# Side-chain requirements of a nanobody against an *Escherichia coli* endonuclease

A surface that mixes exposed aromatic and aliphatic side chains with charges of both signs poses a double problem: a binder must cover the nonpolar groups without leaving the polar ones stripped of water and unpartnered. The site examined here, a largely helical face bordered by loops, belonged to an uncharacterized endonuclease from *Escherichia coli* O157:H7.

Target sequence: DIHGRVVRVLDGDTIEVMDSRKAVRIRLVNIDAPEKKQDYGRWSTDMMKSLVAGKTVTVTYFQRDRYGRMLGQVYAPDGMNVNQFMVRAGAAWVYEQYNTDPVLPVLQNEARQQKRGLWSDADPVPPWIWRHRK

Starting nanobody (VHH): QVQLVESGGGVVQPGRSLRLSCAASGFTSRIMFMGWYRQAPGKQRELVARIFVGVPYTNYADSVKGRFTISRDNSKNTMYLQMNSLKPEDTAVYYCAALTITRNKSSEEHWGQGTQVTVSS

Co-folded model of the target and the binder:
């Protein structure tokens, strides 16, 4: 596990955590946040900042992508599961193709029914679709 | 226009309680959260407590956990901070804040003018 201070929030699913004097970029596993220039992208980033910026987090269950970034589960100092909270709040989508957390689809459905965050739009665009637009 | 007006500050002895109120008006955007921040002389402003809107989650600074309670009364459009067991290190100007958001922009911060809390023997 990594226990370290969040030194940067890049967007709603990517943060940098200090690990033994080295900043490690962590991608939150199983979720996909709206891109910075996408609708709700800045909202999602600000949600992440409000939860973790400047705080010591715990990162578990991770693997490296081909660029050396860690895919992980992030916990706030009070033990709150940040990956799950982002979905529950309507700040990120579940990346269902490779999802390993059976709670996430339930939380996404709740967020949809309550019209939270990005789900307040009638026709929200998933980040993976938005990234490939024109 | 969004306005946040704090009240309830004052001078008290250590161990006593105060209740801060924040009256909110003019909201036309969705609120992500409301909160209390404080700033002591010569120090940076810090989060004290935060209550999220629409999602059942609250945050507290470690230094106030167990002593302070944030709450919100939708019927009066008012947020409260109950501050028990006050200590000299709680002395600060306390600010009410709200973070609002639109789909196409980042958040907008709204701040009150602050209310002084002084805890001294």
């Amino acid at each position: 596990d990594i226990h370290g201070r969040v030194v940067r929030v890049l967007d709603g699913d990517t943060i940098e955590v200090m690990d033994s004097r080295k900043a490690v970029r962590i991608r939150l596993v199983n979720i996909d946040a709206p891109e910075k220039k996408q609708d709700y992208g800045r909202w999602s980033t600000d949600m992440m900042k409000s939860l973790v910026a400047g705080k010591t987090v715990t990162v578990t269950y991770f693997q490296r992508d081909r660029y050396g970034r860690m895919l992980g589960q992030v916990y706030a100092p009070d033990g709150m599961n940040v990956n799950q909270f982002m979905v529950r709040a309507g700040a990120a989508w579940v990346y269902e193709q490779y999802n390993t957390d059976p709670v996430l689809p339930v939380l996404q459905n709740e967020a949809r029914q309550q019209k939270r965050g990005l789900w307040s739009d009638a026709d929200p665009v998933p980040p993976w679709i938005w990234r490939h637009r024109k | 226009q969004v306005q946040l007006v704090e009240s309830g500050g004052g001078v008290v002895q250590p161990g006593r309680s105060l209740r801060l109120s924040c009256a909110a008006s003019g909201f036309t955007s969705r609120i992500m959260f409301m909160g209390w921040y404080r700033q002591a002389p010569g120090k940076q402003r810090e989060l004290v407590a935060r209550i999220f809107v629409g999602v059942p989650y609250t945050n507290y600074a470690d230094s106030v956990k167990g002593r302070f309670t944030i709450s919100r009364d939708n019927s009066k459009n008012t947020m409260y901070l109950q501050m028990n067991s006050l200590k000299p290190e709680d002395t600060a100007v306390y600010y009410c804040a709200a973070l609002t958001i639109t789909r196409n922009k980042s958040s907008e911060e709204h701040w009150g003018q602050g209310t002084q809390v002084t805890v001294s023997s």

All structures and outcomes reflected a computational prediction of the interface, and none was measured in the laboratory. Numbering ran sequentially along each chain and followed no antibody scheme. Each mutant was made from and compared with the current lead, and its mutations were carried forward only if it scored above that design.

## 1. I101L

I101L, in CDR3, increased predicted affinity and became the current lead. Isoleucine had touched only target W43, whereas leucine also reached Y40 and G117, and binder L99 gained contact with target D46. Moving the branch point away from the backbone probably let the same nonpolar volume fit better against the aromatic rings.

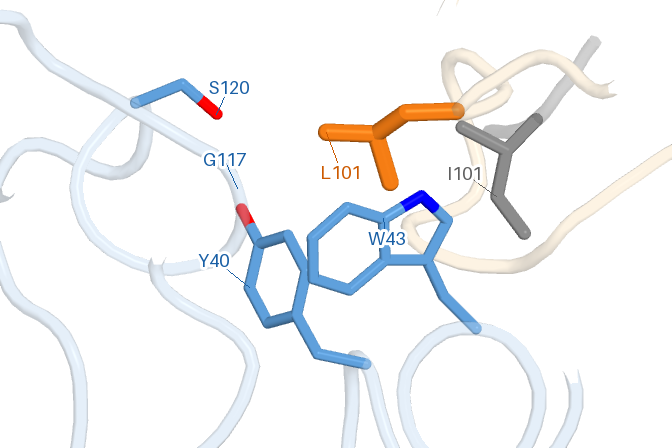
I101L beside target Y40, W43, G117 and S120, with the old side chain gray, the new one orange and target residues blue. Each close-up shows one of several predicted models, with close polar atoms joined by dashes; the text follows the consensus of the predictions, so the two can differ.

## 2. V55E

The predicted effect of V55E, in CDR2, was negative. Glutamate kept valine's contacts with target F85, R88, A89 and R116 and added a salt bridge to R116, but binder G54 lost its backbone hydrogen bond to that arginine. The ion pair may not have repaid the cost of desolvating a carboxylate in partly nonpolar surroundings.

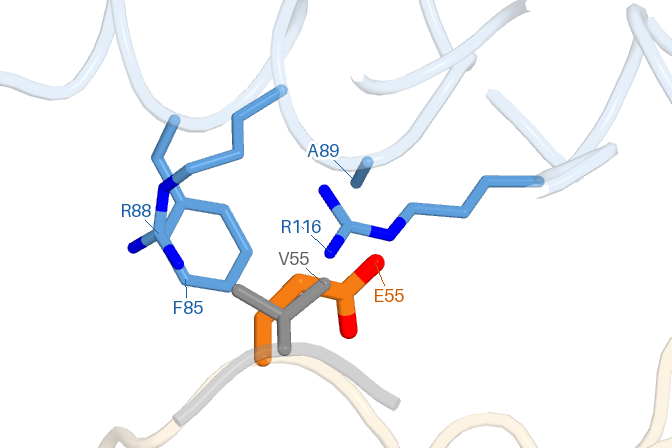
V55E with target F85, R88, A89 and R116.

## 3. R30N/G54H/K105G

R30N/G54H/K105G scored far below the current lead. In CDR1, asparagine lost arginine's hydrogen bond to the target K115 backbone, while histidine in CDR2 added packing against target R116. In CDR3, glycine gave up lysine's salt bridges to target D39 and D121, and its backbone hydrogen bond moved from target Y40 to W43. The lost ion pairs were a plausible contributor, although no mutation was isolated.

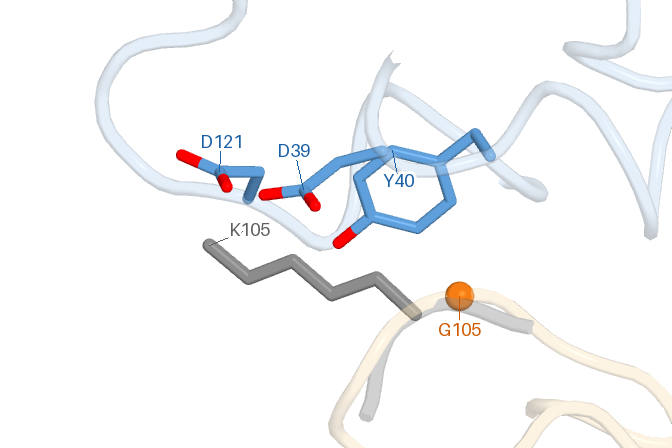
K105G with target D39, Y40 and D121.

## 4. F33Y/F52Y/G54L

F33Y/F52Y/G54L was predicted to boost binding, and all three mutations entered the current lead. In CDR2, Y52 preserved phenylalanine's packing against target M47, L51 and F85 and added hydrogen bonds to the backbone and side chain of target S50. Binder L54 reached target W43 while keeping the backbone bond to R116. In CDR1, Y33 lay against target S50 as phenylalanine had. The new contacts pointed to positions 52 and 54, but the credit could not be divided.

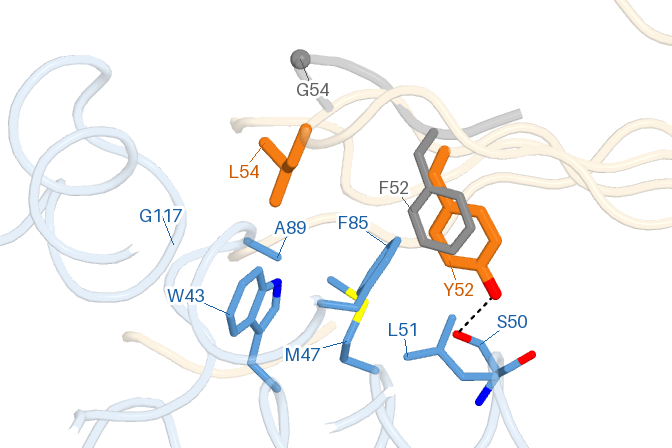
F52Y and G54L with target W43, M47, S50, L51 and F85.

## 5. Y52G/L54V/Y57W

Predicted affinity decreased sharply with Y52G/L54V/Y57W, all in CDR2. Glycine retained none of the contacts of Y52, and valine rested against target R116 without leucine's W43 contact or backbone hydrogen bond. Tryptophan still covered target L51 and F85, but lost tyrosine's contact with M80 and hydrogen bond to D78. The combined loss of packing and polar bonds probably explained the large drop.

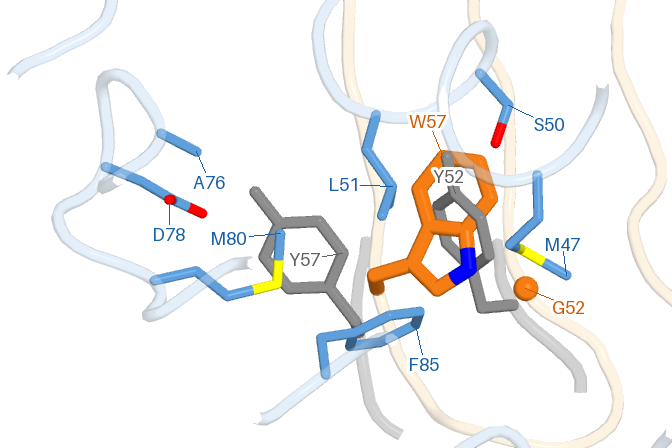
Y57W and Y52G with target M47, S50, L51, D78, M80 and F85.

## 6. S29F/L54E/K105G

S29F/L54E/K105G scored about level with the current lead, which was retained. Neither residue at CDR1 position 29 engaged the target consistently. Glutamate exchanged packing on target W43 for packing on R116, and glycine again forfeited the salt bridges to D39 and D121. New contacts from binder R30 to target Q114 and K115 may have offset these losses, but the contacts did not clearly explain the tie.

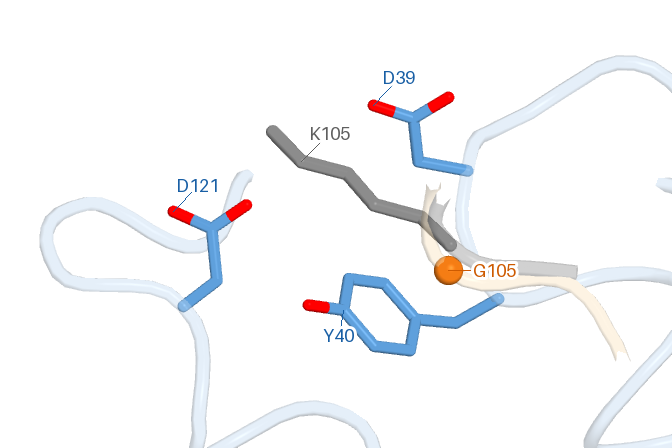
K105G beside target D39, Y40 and D121.

## 7. K105G

On its own, K105G was inferior by the score. The backbone hydrogen bond to target Y40 survived, but the packing against D39 and Y40 and both salt bridges disappeared. The lysine side chain therefore seemed to matter, and the accompanying mutations in mutant 6 had presumably compensated for its absence.

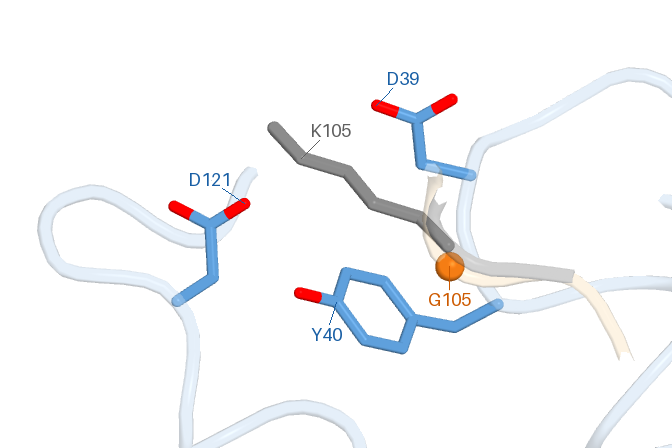
The K105G mutation near target D39, Y40 and D121.

## 8. M32V/L54W/K105M

M32V/L54W/K105M had a strongly negative predicted effect. In CDR1, valine touched target W43 and M47 as methionine had, while W54 extended its packing from target W43 to R116 and G117. Binder M105 preserved lysine's packing but could form no salt bridges. Lost charge, a shorter side chain at 32 and excess bulk at 54 were all possible causes.

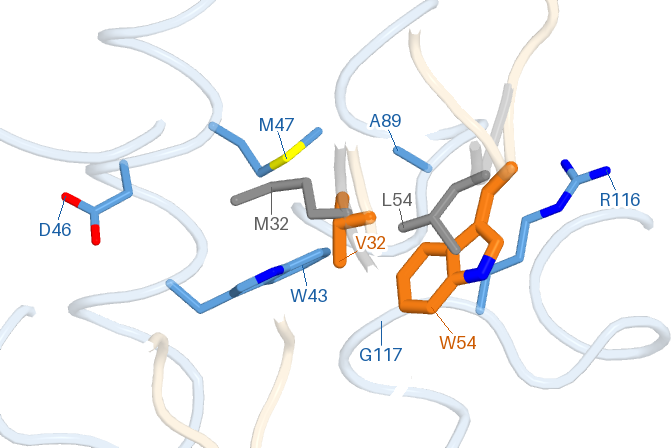
L54W and M32V with target W43, D46, M47, R116 and G117.

## 9. L54E/Y57K/K105G

L54E/Y57K/K105G was predicted to diminish binding greatly. The complex could not be modelled reliably, so the new contacts were unknown. Because mutant 6 had tolerated L54E and K105G, albeit alongside S29F, suspicion fell on replacing the Y57 ring with a charged chain beside target L51, M80 and F85.

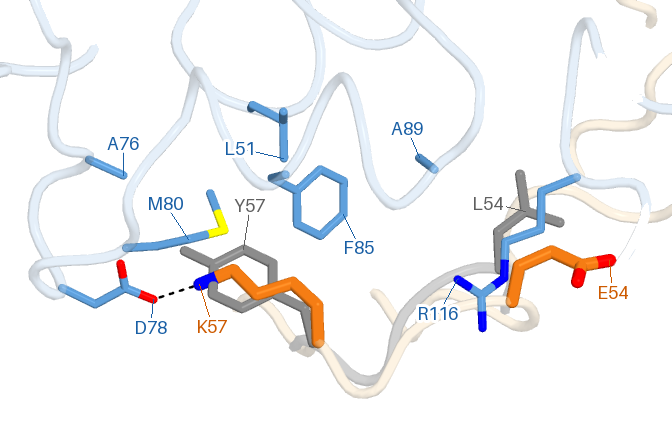
Y57K and L54E with target L51, D78, M80, F85 and R116.

## 10. K105R

The conservative mutation K105R scored slightly below the current lead. Arginine kept the packing, the backbone bond to target Y40 and the salt bridge to D39, but not the bridge to D121. Lysine's compact ammonium group apparently reached both carboxylates more readily than the flat guanidinium did.

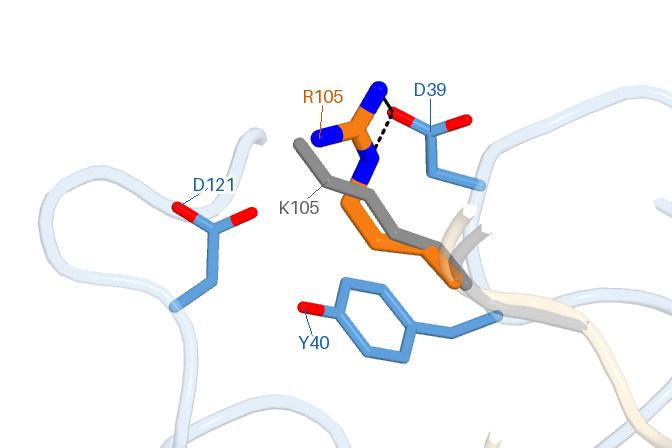
K105R with target D39, Y40 and D121.

## 11. L99I/T100V/S106D

Predicted affinity was essentially unchanged by the CDR3 mutations L99I/T100V/S106D, which were not kept. Isoleucine lost leucine's contact with target D46, and valine, like threonine, only grazed W43. Aspartate turned serine's marginal contact with target R42 into a salt bridge. The effects could have cancelled, or each could have been small.

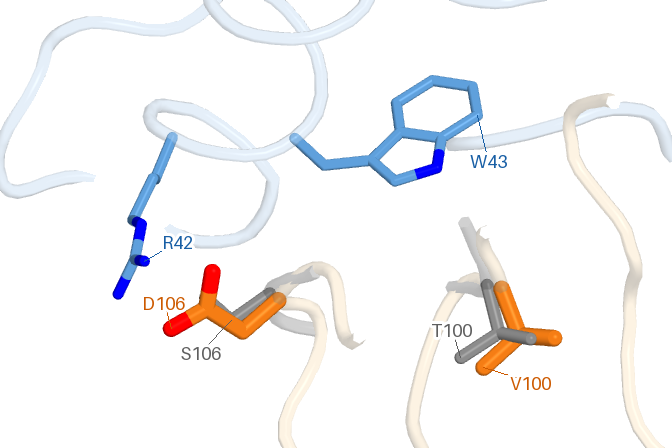
S106D and T100V with target R42 and W43.

## 12. R50H

R50H, in CDR2, was neutral by the score and was not carried forward. Like arginine, histidine lay against target S50 and hydrogen-bonded to its backbone. The mutation also removed a positive charge from beside target K55, which gained a hydrogen bond with binder N59. Since no benefit followed, that repulsion was probably mild.

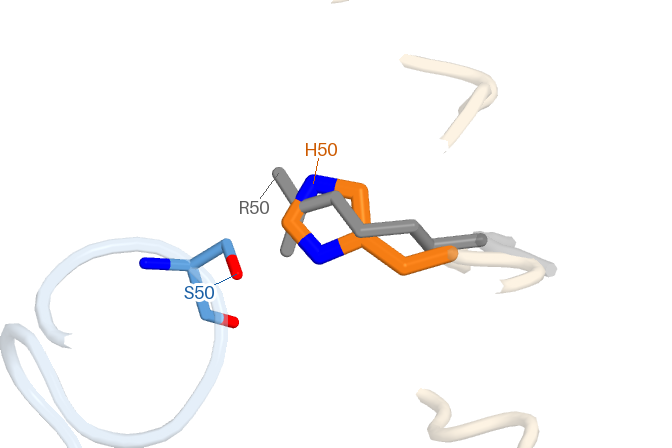
Binder mutation R50H with target S50.

## 13. Y33F/N104R/K105G

Y33F/N104R/K105G decreased predicted affinity. Phenylalanine maintained the contact with target S50, but glycine lost the salt bridges to D39 and D121. In CDR3, R104 replaced an asparagine that had made no lasting contact, yet it only brushed target D39 and Y40. A positive charge one residue away seemed unable to stand in for binder K105.

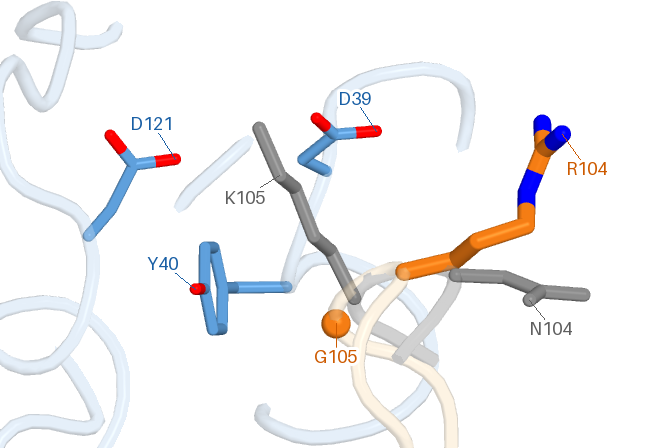
K105G and N104R with target D39, Y40 and D121.

## 14. K105V

For K105V, the predicted effect was negative. Valine still lay against target D39 and Y40, but both salt bridges and the backbone bond to Y40 were lost. Together with the glycine and arginine single mutants, this suggested that packing could not replace a well-placed charge.

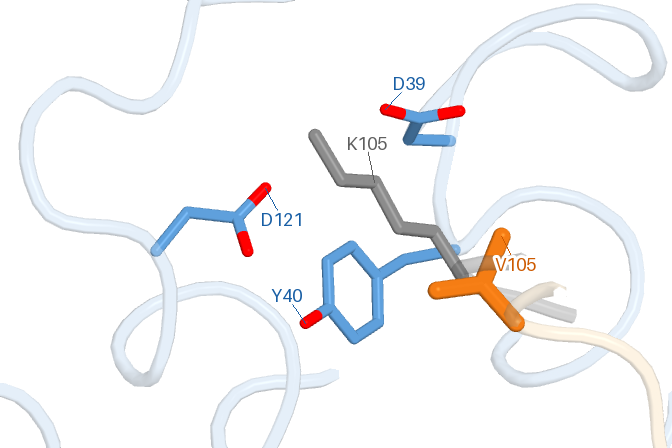
K105V with target D39, Y40 and D121.

## 15. Y57N

Y57N was far inferior by the score. Tyrosine had spanned target L51, D78, M80 and F85 and hydrogen-bonded to D78, whereas asparagine touched only F85. This mutant isolated the importance of position 57, where a ring tipped with a hydroxyl appeared to satisfy both the nonpolar patch and its acidic edge.

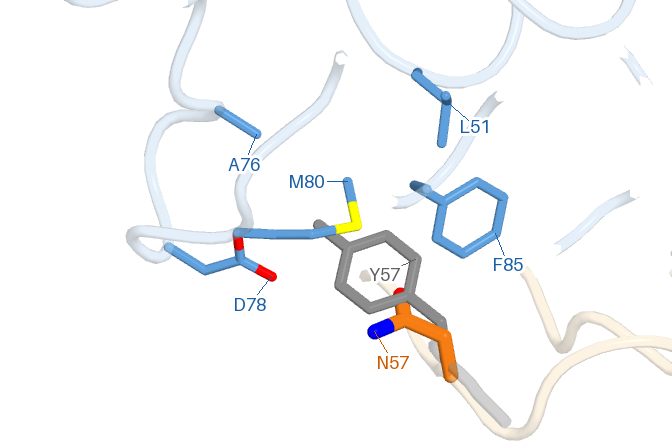
Y57N with target L51, A76, D78, M80 and F85.

## 16. R30S

R30S, in CDR1, scored slightly above the current lead and replaced it. Arginine had lacked a consistent partner in that design, and serine made only glancing contact with target W43, while binder L101 lost contact with target G117. These changes did not explain the small gain.

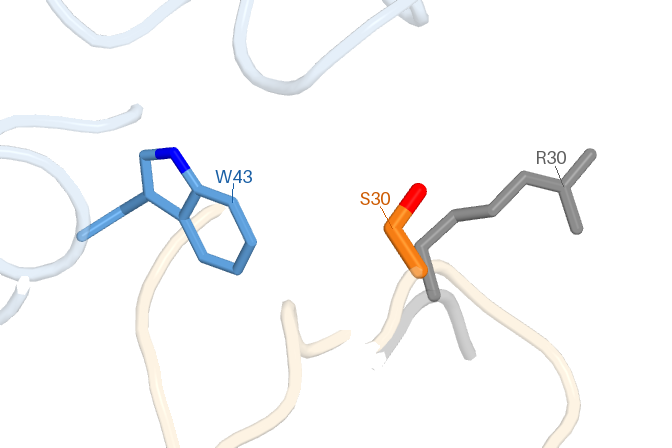
R30S with target W43.

## 17. S106D

S106D alone was predicted to diminish binding. Serine had scarcely reached target R42 and W43, whereas aspartate packed against R42 and formed a salt bridge, as in mutant 11. The bridge may have been worth less than the cost of desolvating the charges, a penalty that the other sequence differences in that mutant could have masked.

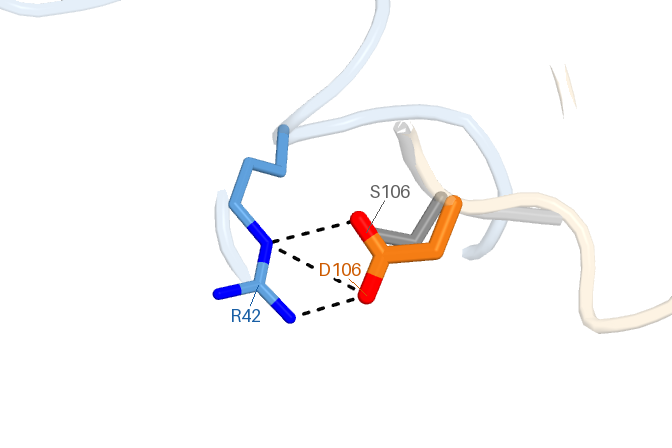
S106D with target R42.

## The final design and the preferences of the site

The best design was mutant 16, which carried R30S/F33Y/F52Y/G54L/I101L. It scored far above the starting nanobody, and its interface was predicted with confidence.

Final sequence: QVQLVESGGGVVQPGRSLRLSCAASGFTSSIMYMGWYRQAPGKQRELVARIYVLVPYTNYADSVKGRFTISRDNSKNTMYLQMNSLKPEDTAVYYCAALTLTRNKSSEEHWGQGTQVTVSS

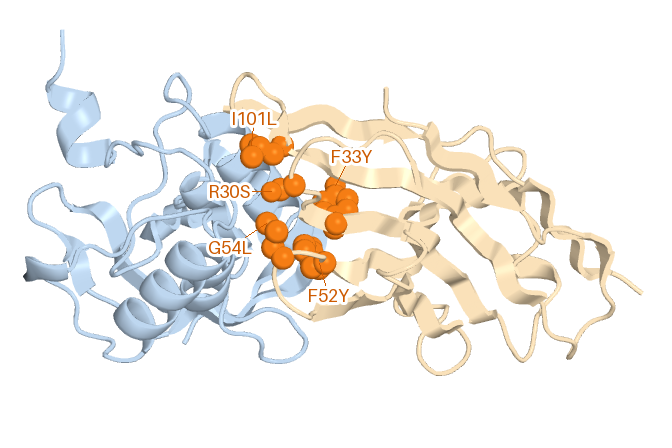
The whole final complex, with the target pale blue, the binder pale orange and side chains that differ from the start as orange spheres.

The predictions favored tyrosines at binder positions 52 and 57, whose rings together covered target M47, L51, M80 and F85 and whose hydroxyls could bond to S50 and D78. Around target W43 they favored leucine at binder positions 101 and 54, supported by M32, although Y52 and L54 were only introduced jointly with Y33. At binder position 105 they preferred lysine, which bridged target D39 and D121. Binder V55 against target F85, R88 and A89, binder Y33 and R50 against target S50, and binder S107 bonded to target D46 completed the interface, with histidine serving about equally at binder position 50.

The predictions argued against removing the CDR2 rings, neutralizing or relocating the charge of K105, and placing acidic side chains at binder positions 55 or 106. At both of those positions, a single mutation created a salt bridge to a target arginine and still lowered predicted affinity.